The site on this ribbon-helix-helix domain-containing protein from Planctomycetaceae posed a mixed chemical problem. Its mostly helical surface set aromatic and aliphatic side chains among several glutamates and an arginine, so a binder had to cover nonpolar patches while accommodating the charges beside them.

Target sequence: MPQNTLNQYRDDNTREIDLADGSKRSVRMTPLLWEKLEFLQIVEGVTTAELATYALEEMTLQDVTFDRAFRGVVAHLANRWT

Starting nanobody (VHH): QVQLQESGGGLVQTGGSLRLSCKASGRTSSIRSMAWSRQAPGKQREFVASIRWSNGKTYYSGSVKGRFTVSRDNAKETVYLQMNDLKPEDSAVYYCAADSSLGSATYRGWILYWGRGTQVTVSS

Backbone model:
């Protein structure tokens, strides 16, 4: 469990994702969460643009950063398969 | 509610073929995708293949890619899993799943519905 800041993630933890408006955004996630995202794209055919839309909503509703919201969306949806 | 009924399972020799069917009923207009998963005794359920409802795009696990094909019929309430070149390690209960929005505006309301499963046994 990360008891430290997000800056302790490995170099490959930050990747760009596409947003619904055509822009791009950098997101920092653990390798495990990137695997869960890939799993969702494979099993449900969702796009990062679709997931980002939900994260932007959560960001406002929960008063959290985009990265925290996006990680939550990915985990929630992926965990339904287990 | 969405109800799913699998059929087509059975016993087959190594190298053989089977075709599984899954018929969806109920609120099928809310289905976003359908998928196949499988579970062998003592193992965790694993993803096999899926098809996205809006564009028909298909996805496969690495263990079945090139051997299995998921497809959807013209009526769009039935999906199939064509399984070719079957191996003993493909033996499992195969489950159909449907990802439904169920009229929910938010992803939190999206429900996975599961069928009861159909047994596939591949003999040596």
């Amino acid at each position: 469990m990360p008891q430290n800041t997000l800056n302790q993630y490995r170099d490959d933890n930050t990747r760009e994702i596409d947003l619904a408006d055509g822009s791009k955004r950098s997101v920092r996630m653990t390798p495990l969460l990137w695997e869960k995202l890939e799993f969702l794209q494979i099993v449900e055919g969702v796009t990062t643009a679709e997931l980002a839309t939900y994260a932007l909503e959560e960001m406002t509703l929960q008063d959290v950063t985009f990265d925290r919201a996006f990680r939550g969306v990915v985990a929630h949806l992926a965990n339904r398969w287990t | 509610q969405v109800q799913l009924q699998e059929s087509g399972g059975g016993l087959v020799q190594t190298g053989g073929s089977l075709r599984l069917s899954c018929k969806a009923s109920g609120r099928t207009s809310s289905i976003r995708s359908m998928a196949w998963s499988r579970q062998a005794p003592g193992k965790q359920r694993e993803f096999v293949a899926s098809i996205r409802w809006s564009n028909g795009k298909t996805y496969y696990s690495g263990s079945v890619k090139g051997r299995f094909t998921v497809s959807r019929d013209n009526a769009k309430e039935t999906v199939y899993l064509q399984m070719n070149d079957l191996k003993p390690e493909d033996s499992a209960v195969y489950y159909c799943a449907a990802d439904s929005s169920l009229g929910s505006a938010t992803y939190r309301g999206w429900i996975l519905y599961w069928g009861r499963g159909t047994q596939v046994t591949v003999s040596s």

All structures and binding outcomes here were computed predictions, not measurements. Residues are numbered sequentially along each chain, not by an antibody scheme. Each design made one binder substitution in the parent, the best design up to that point.

## Design 1: position 33

Serine 33 to aspartate changed a CDR1 residue with no steady target contact. It yielded a binder predicted to match the parent. Asp33 sat near the like charge of target Glu44, and contacts shifted around CDR2, where gains and losses may have cancelled.

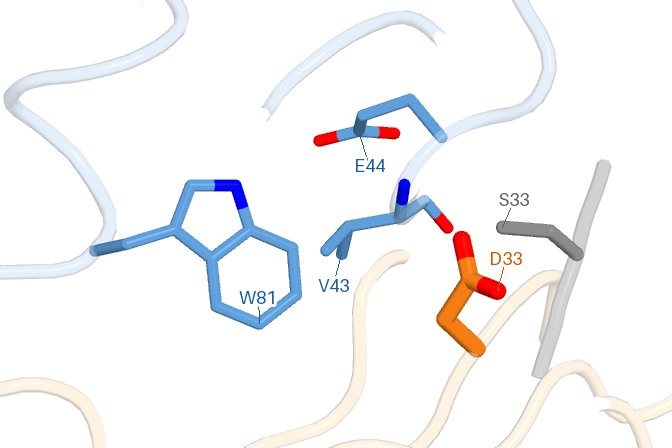
Serine 33 (gray) to aspartate (orange), with target Val43, Glu44 and Trp81 in blue. Only one of the repeated predictions is pictured each time, with dashes for its possible hydrogen bonds; only those that persist from model to model count as bonds in the text.

## Design 2: position 107

Tyrosine 107 to phenylalanine removed the hydroxyl from a CDR3 ring lying against target Glu58, Val73, His76 and Leu77. With it in place, predicted binding stayed level. Phe107 exchanged Glu58 for target Tyr54 and kept the other contacts, suggesting that the hydroxyl was dispensable.

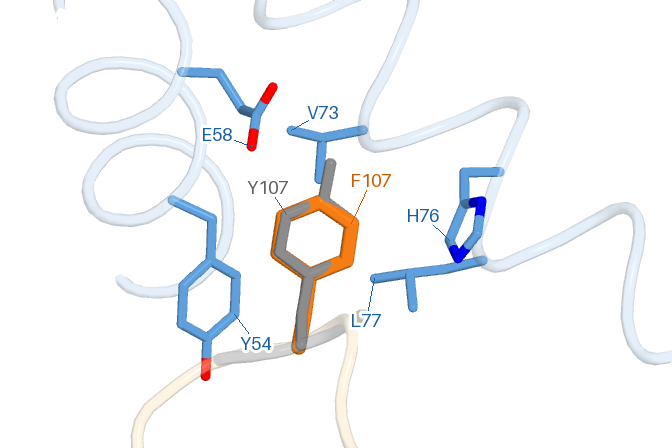
Tyrosine 107 to phenylalanine, with target Tyr54, Glu58, Val73, His76 and Leu77.

## Design 3: position 59

Tyrosine 59 to aspartate replaced a CDR2 ring resting on target Gly45. The modelled interaction was about as strong as before. Asp59 met target Ile42 instead, and the aromatic ring appeared to be unnecessary.

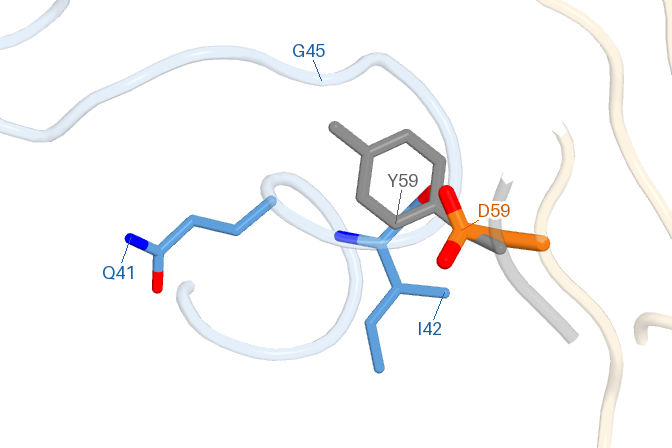
Tyrosine 59 to aspartate, with target Gln41, Ile42 and Gly45.

## Design 4: position 110

Tryptophan 110 to arginine altered a CDR3 residue that covered target Tyr54 and Leu77. It gave a tighter predicted binder, which became the parent.

Arg110 kept both contacts, formed a salt bridge with target Glu44 and made a backbone hydrogen bond to target Arg80, despite their like charges. Its long aliphatic stem probably preserved the packing while its tip complemented the acidic surface. Among other shifts, binder Ser33 took over from Ser50 in hydrogen bonding to the target's Val43 backbone, and binder Arg52 lost its salt bridge to target Glu50.

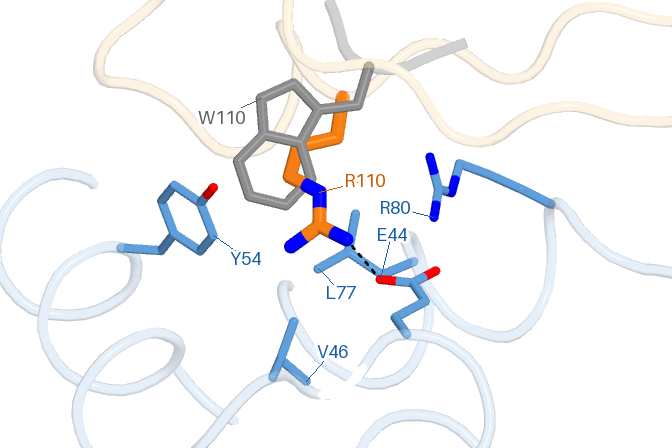
Tryptophan 110 to arginine, with target Glu44, Tyr54, Leu77 and Arg80.

## Design 5: position 106

Threonine 106 to serine trimmed a CDR3 residue that only grazed target Tyr54, Glu57 and Leu61. Computed binding held steady. Ser106 brushed target Tyr54 and Glu58, so the lost methyl group was probably too peripheral to matter.

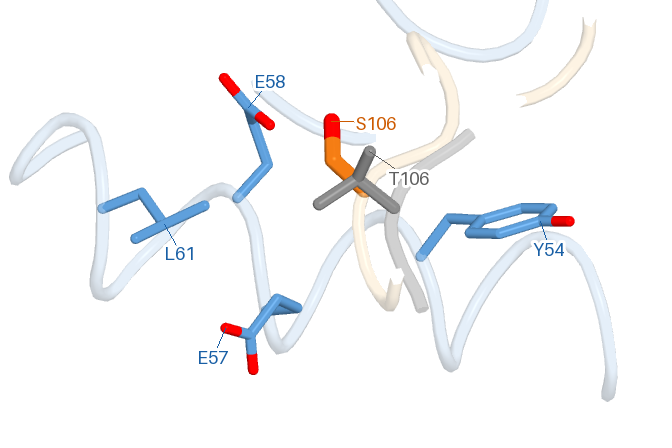
Threonine 106 to serine, with target Tyr54, Glu57, Glu58 and Leu61.

## Design 6: position 99

Aspartate 99 to alanine removed a CDR3 carboxylate that paired with target Arg80 and touched Trp81, but also lay against the target's acidic Glu44. The substitution strengthened the predicted interaction and was carried forward.

Ala99 retained only the contact with Glu44. Relief of charge repulsion, and perhaps of the cost of stripping water from a carboxylate, apparently outweighed the lost salt bridge.

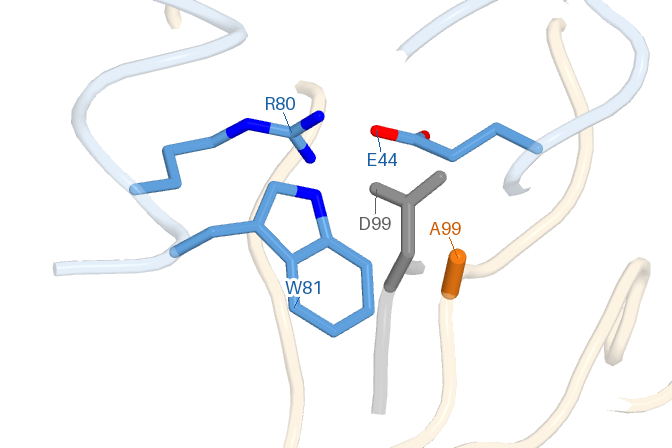
Aspartate 99 to alanine, with target Glu44, Arg80 and Trp81.

## Design 7: position 52

Arginine 52 to leucine replaced a CDR2 residue that by now rested only on target Gly45. The result was predicted to bind more tightly and became the parent.

Leu52 lay against target Glu44 and Gly45, while binder Arg110 gained contact with target Val46 and a salt bridge to Glu50. Removing an unpaired positive charge may have let Arg110 engage the acidic patch more fully.

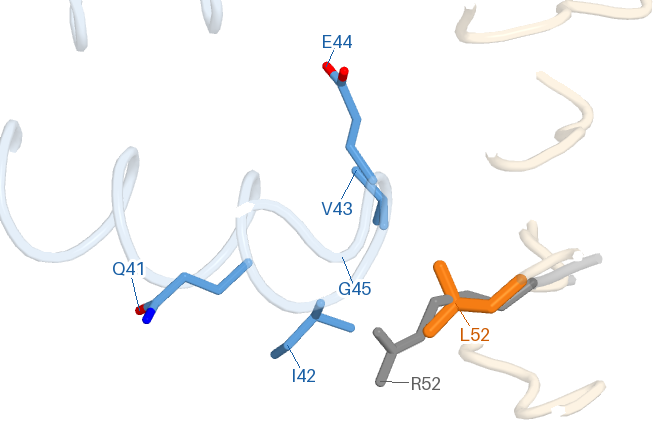
Arginine 52 to leucine, with target Gln41 through Gly45.

## Design 8: position 112

Leucine 112 to phenylalanine enlarged a CDR3 side chain seated on target Arg80 and Trp81. With the ring in place, predicted binding fell sharply. Phe112 touched the same residues, while binder Arg110 lost target Val46 and other contacts formed elsewhere. The ring may have fitted poorly, though the contacts did not explain so large a drop.

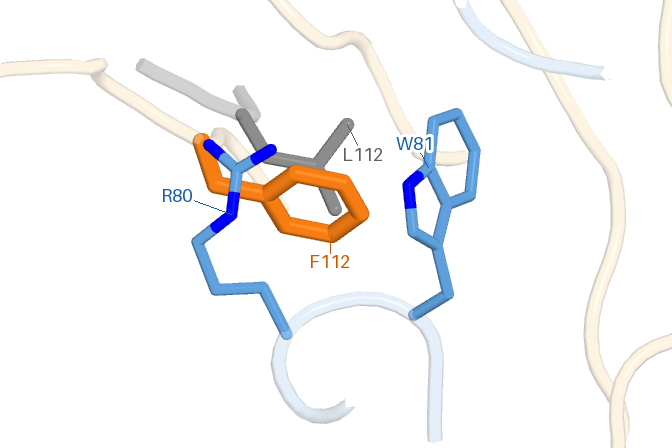
Leucine 112 to phenylalanine, with target Arg80 and Trp81.

## Design 9: position 33

Serine 33 to isoleucine replaced the CDR1 residue hydrogen bonded to the target's Val43 backbone. It greatly weakened the modelled interaction. Ile33 touched target Glu44 without that bond, and binder Ser50, Leu52 and Ala99 lost contact with target Val43, Gly45 and Glu44, respectively. The bulky, branched side chain probably pushed its neighbours away from this stretch.

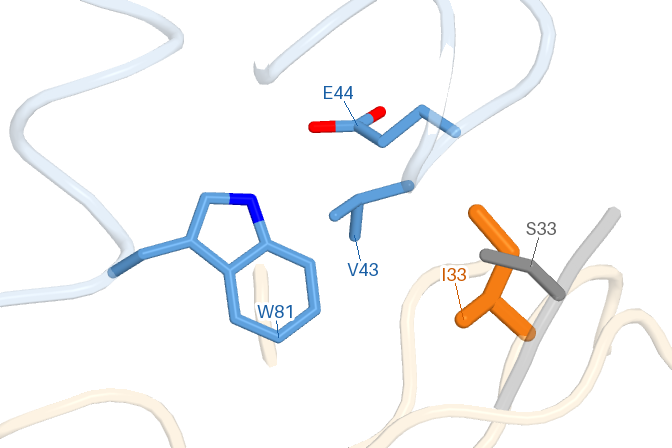
Serine 33 to isoleucine, with target Val43, Glu44 and Trp81.

## Design 10: position 52

Leucine 52 to glutamate put a charge where CDR2 met target Glu44 and Gly45. It yielded a looser predicted binder. Glu52 made no steady target contact, plausibly because Glu44 repelled it.

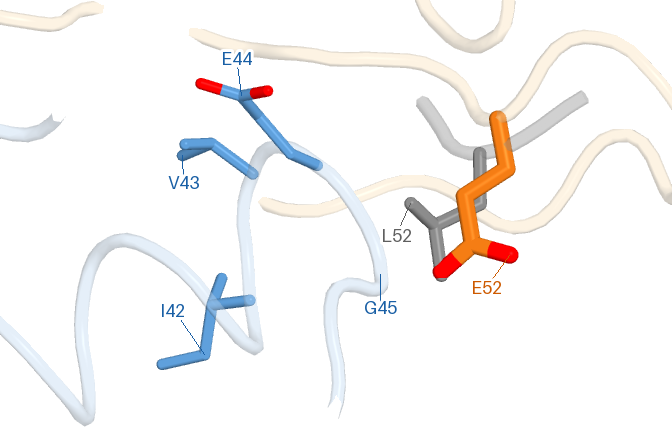
Leucine 52 to glutamate, with target Ile42 through Gly45.

## Design 11: position 59

Tyrosine 59 to serine shortened a CDR2 side chain that, in this parent, leaned on target Ile42. Expected binding stayed level. Ser59 scarcely reached Ile42, again suggesting that this position contributed little.

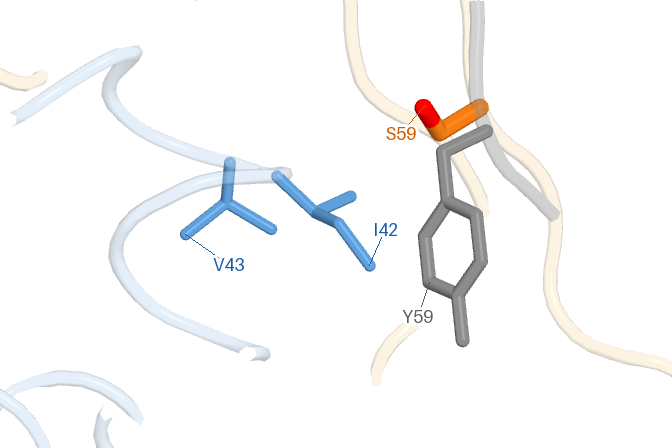
Tyrosine 59 to serine, with target Ile42 and Val43.

## Design 12: position 52

Leucine 52 to phenylalanine brought a ring to the CDR2 contact with target Glu44 and Gly45. It weakened the predicted interaction. Phe52 touched the same residues, so the contacts offered no explanation, although a larger, rigid side chain may have suited the space less well.

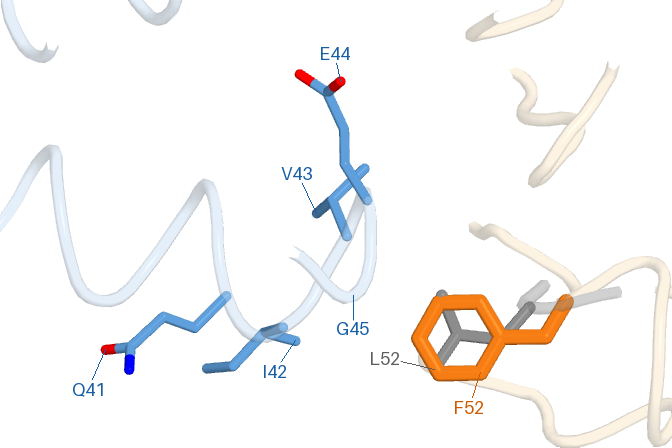
Leucine 52 to phenylalanine, with target Gln41 through Gly45.

## Design 13: position 32

Arginine 32 to histidine changed a CDR1 residue in glancing contact with target Glu44. The resulting binder was computed to be equivalent to the parent. His32 remained just as marginal, so the arginine's charge had probably added little.

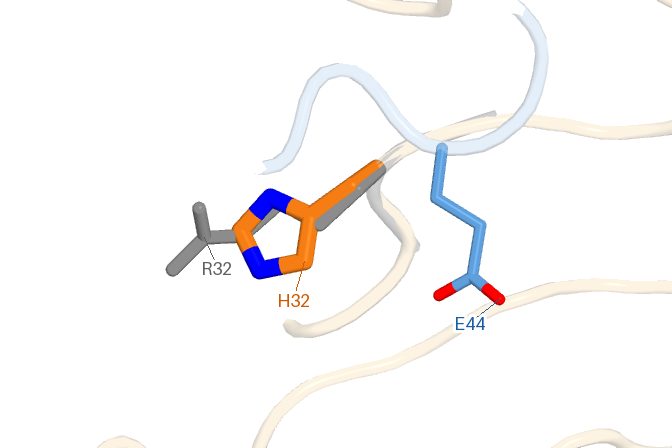
Arginine 32 to histidine, with target Glu44.

## Design 14: position 33

Serine 33 to alanine removed the CDR1 hydroxyl that bonded to the target's Val43 backbone. Predicted binding was essentially unchanged. Ala33 only skimmed target Val43 and Glu44. The hydrogen bond thus seemed expendable, pointing to bulk as the problem with isoleucine.

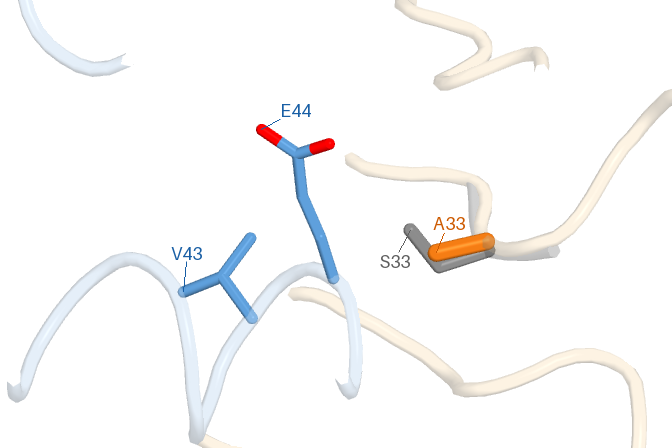
Serine 33 to alanine, with target Val43 and Glu44.

## Design 15: position 112

Leucine 112 to isoleucine moved the branch point of the CDR3 side chain on target Arg80 and Trp81. It left modelled binding about where it was. Ile112 kept both contacts, and binder Ala99 reached Trp81. The site apparently accepted either aliphatic shape at this size.

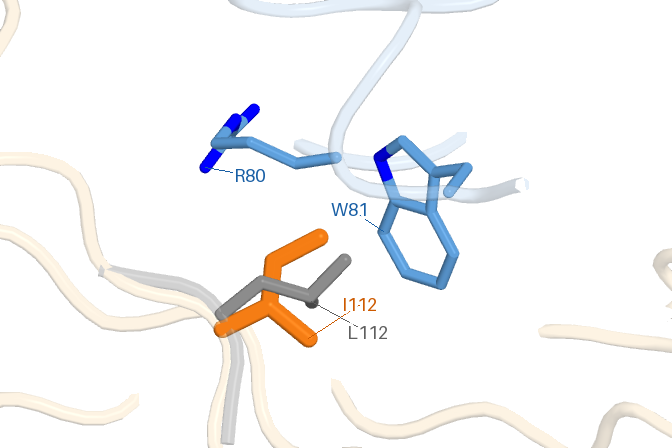
Leucine 112 to isoleucine, with target Arg80 and Trp81.

## Design 16: position 52

Leucine 52 to glutamine placed a neutral amide where CDR2 touched target Glu44 and Gly45. It yielded a binder predicted to equal the parent. Gln52 hydrogen bonded to the target's Ile42 backbone, which may have compensated for the lost packing.

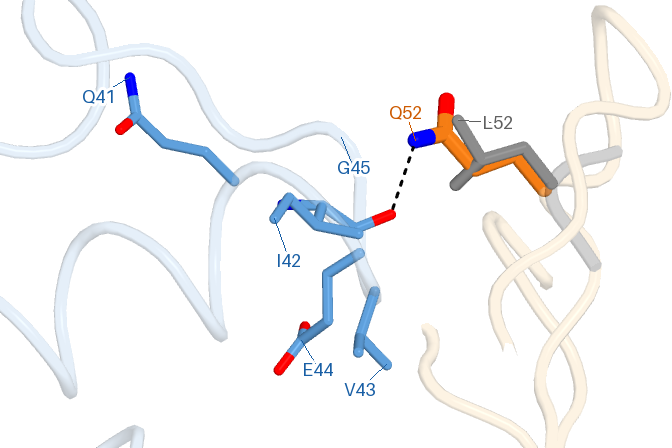
Leucine 52 to glutamine, with target Gln41 through Gly45.

## What the predictions favored

Design 7 was the best overall, combining tryptophan 110 to arginine, aspartate 99 to alanine and arginine 52 to leucine. It was predicted to bind far better than the starting nanobody, and its interface was modelled with confidence.

Final sequence: QVQLQESGGGLVQTGGSLRLSCKASGRTSSIRSMAWSRQAPGKQREFVASILWSNGKTYYSGSVKGRFTVSRDNAKETVYLQMNDLKPEDSAVYYCAAASSLGSATYRGRILYWGRGTQVTVSS

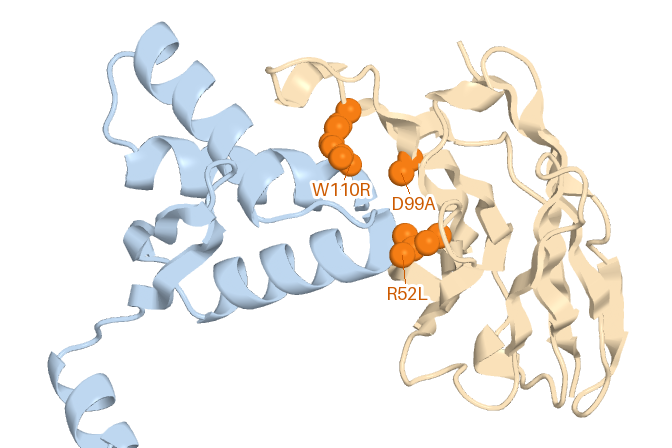
The final complex, with the target pale blue, the binder pale orange and the substituted side chains as orange spheres.

CDR3 carried much of the interface. Binder Tyr107 lay against target Tyr54, Glu58, Val73, His76 and Leu77, and binder Arg108 paired with Glu58. Target Trp81 was surrounded by binder Ala35, Phe47, Ala97, Leu112 and Trp114, of which only Leu112 was varied.

The predictions favored arginine at binder position 110, where it combined nonpolar packing with salt bridges to target Glu44 and Glu50. They preferred alanine to aspartate at 99, a medium-sized neutral residue such as leucine or glutamine at 52, a small residue at 33, and leucine or isoleucine at 112. Either tyrosine or phenylalanine served at 107, and positions 32, 59 and 106 tolerated the substitutions tried. They disfavored acids at 52 and 99 beside target Glu44, arginine or phenylalanine at 52 and, most strongly, the added bulk of isoleucine at 33 or phenylalanine at 112.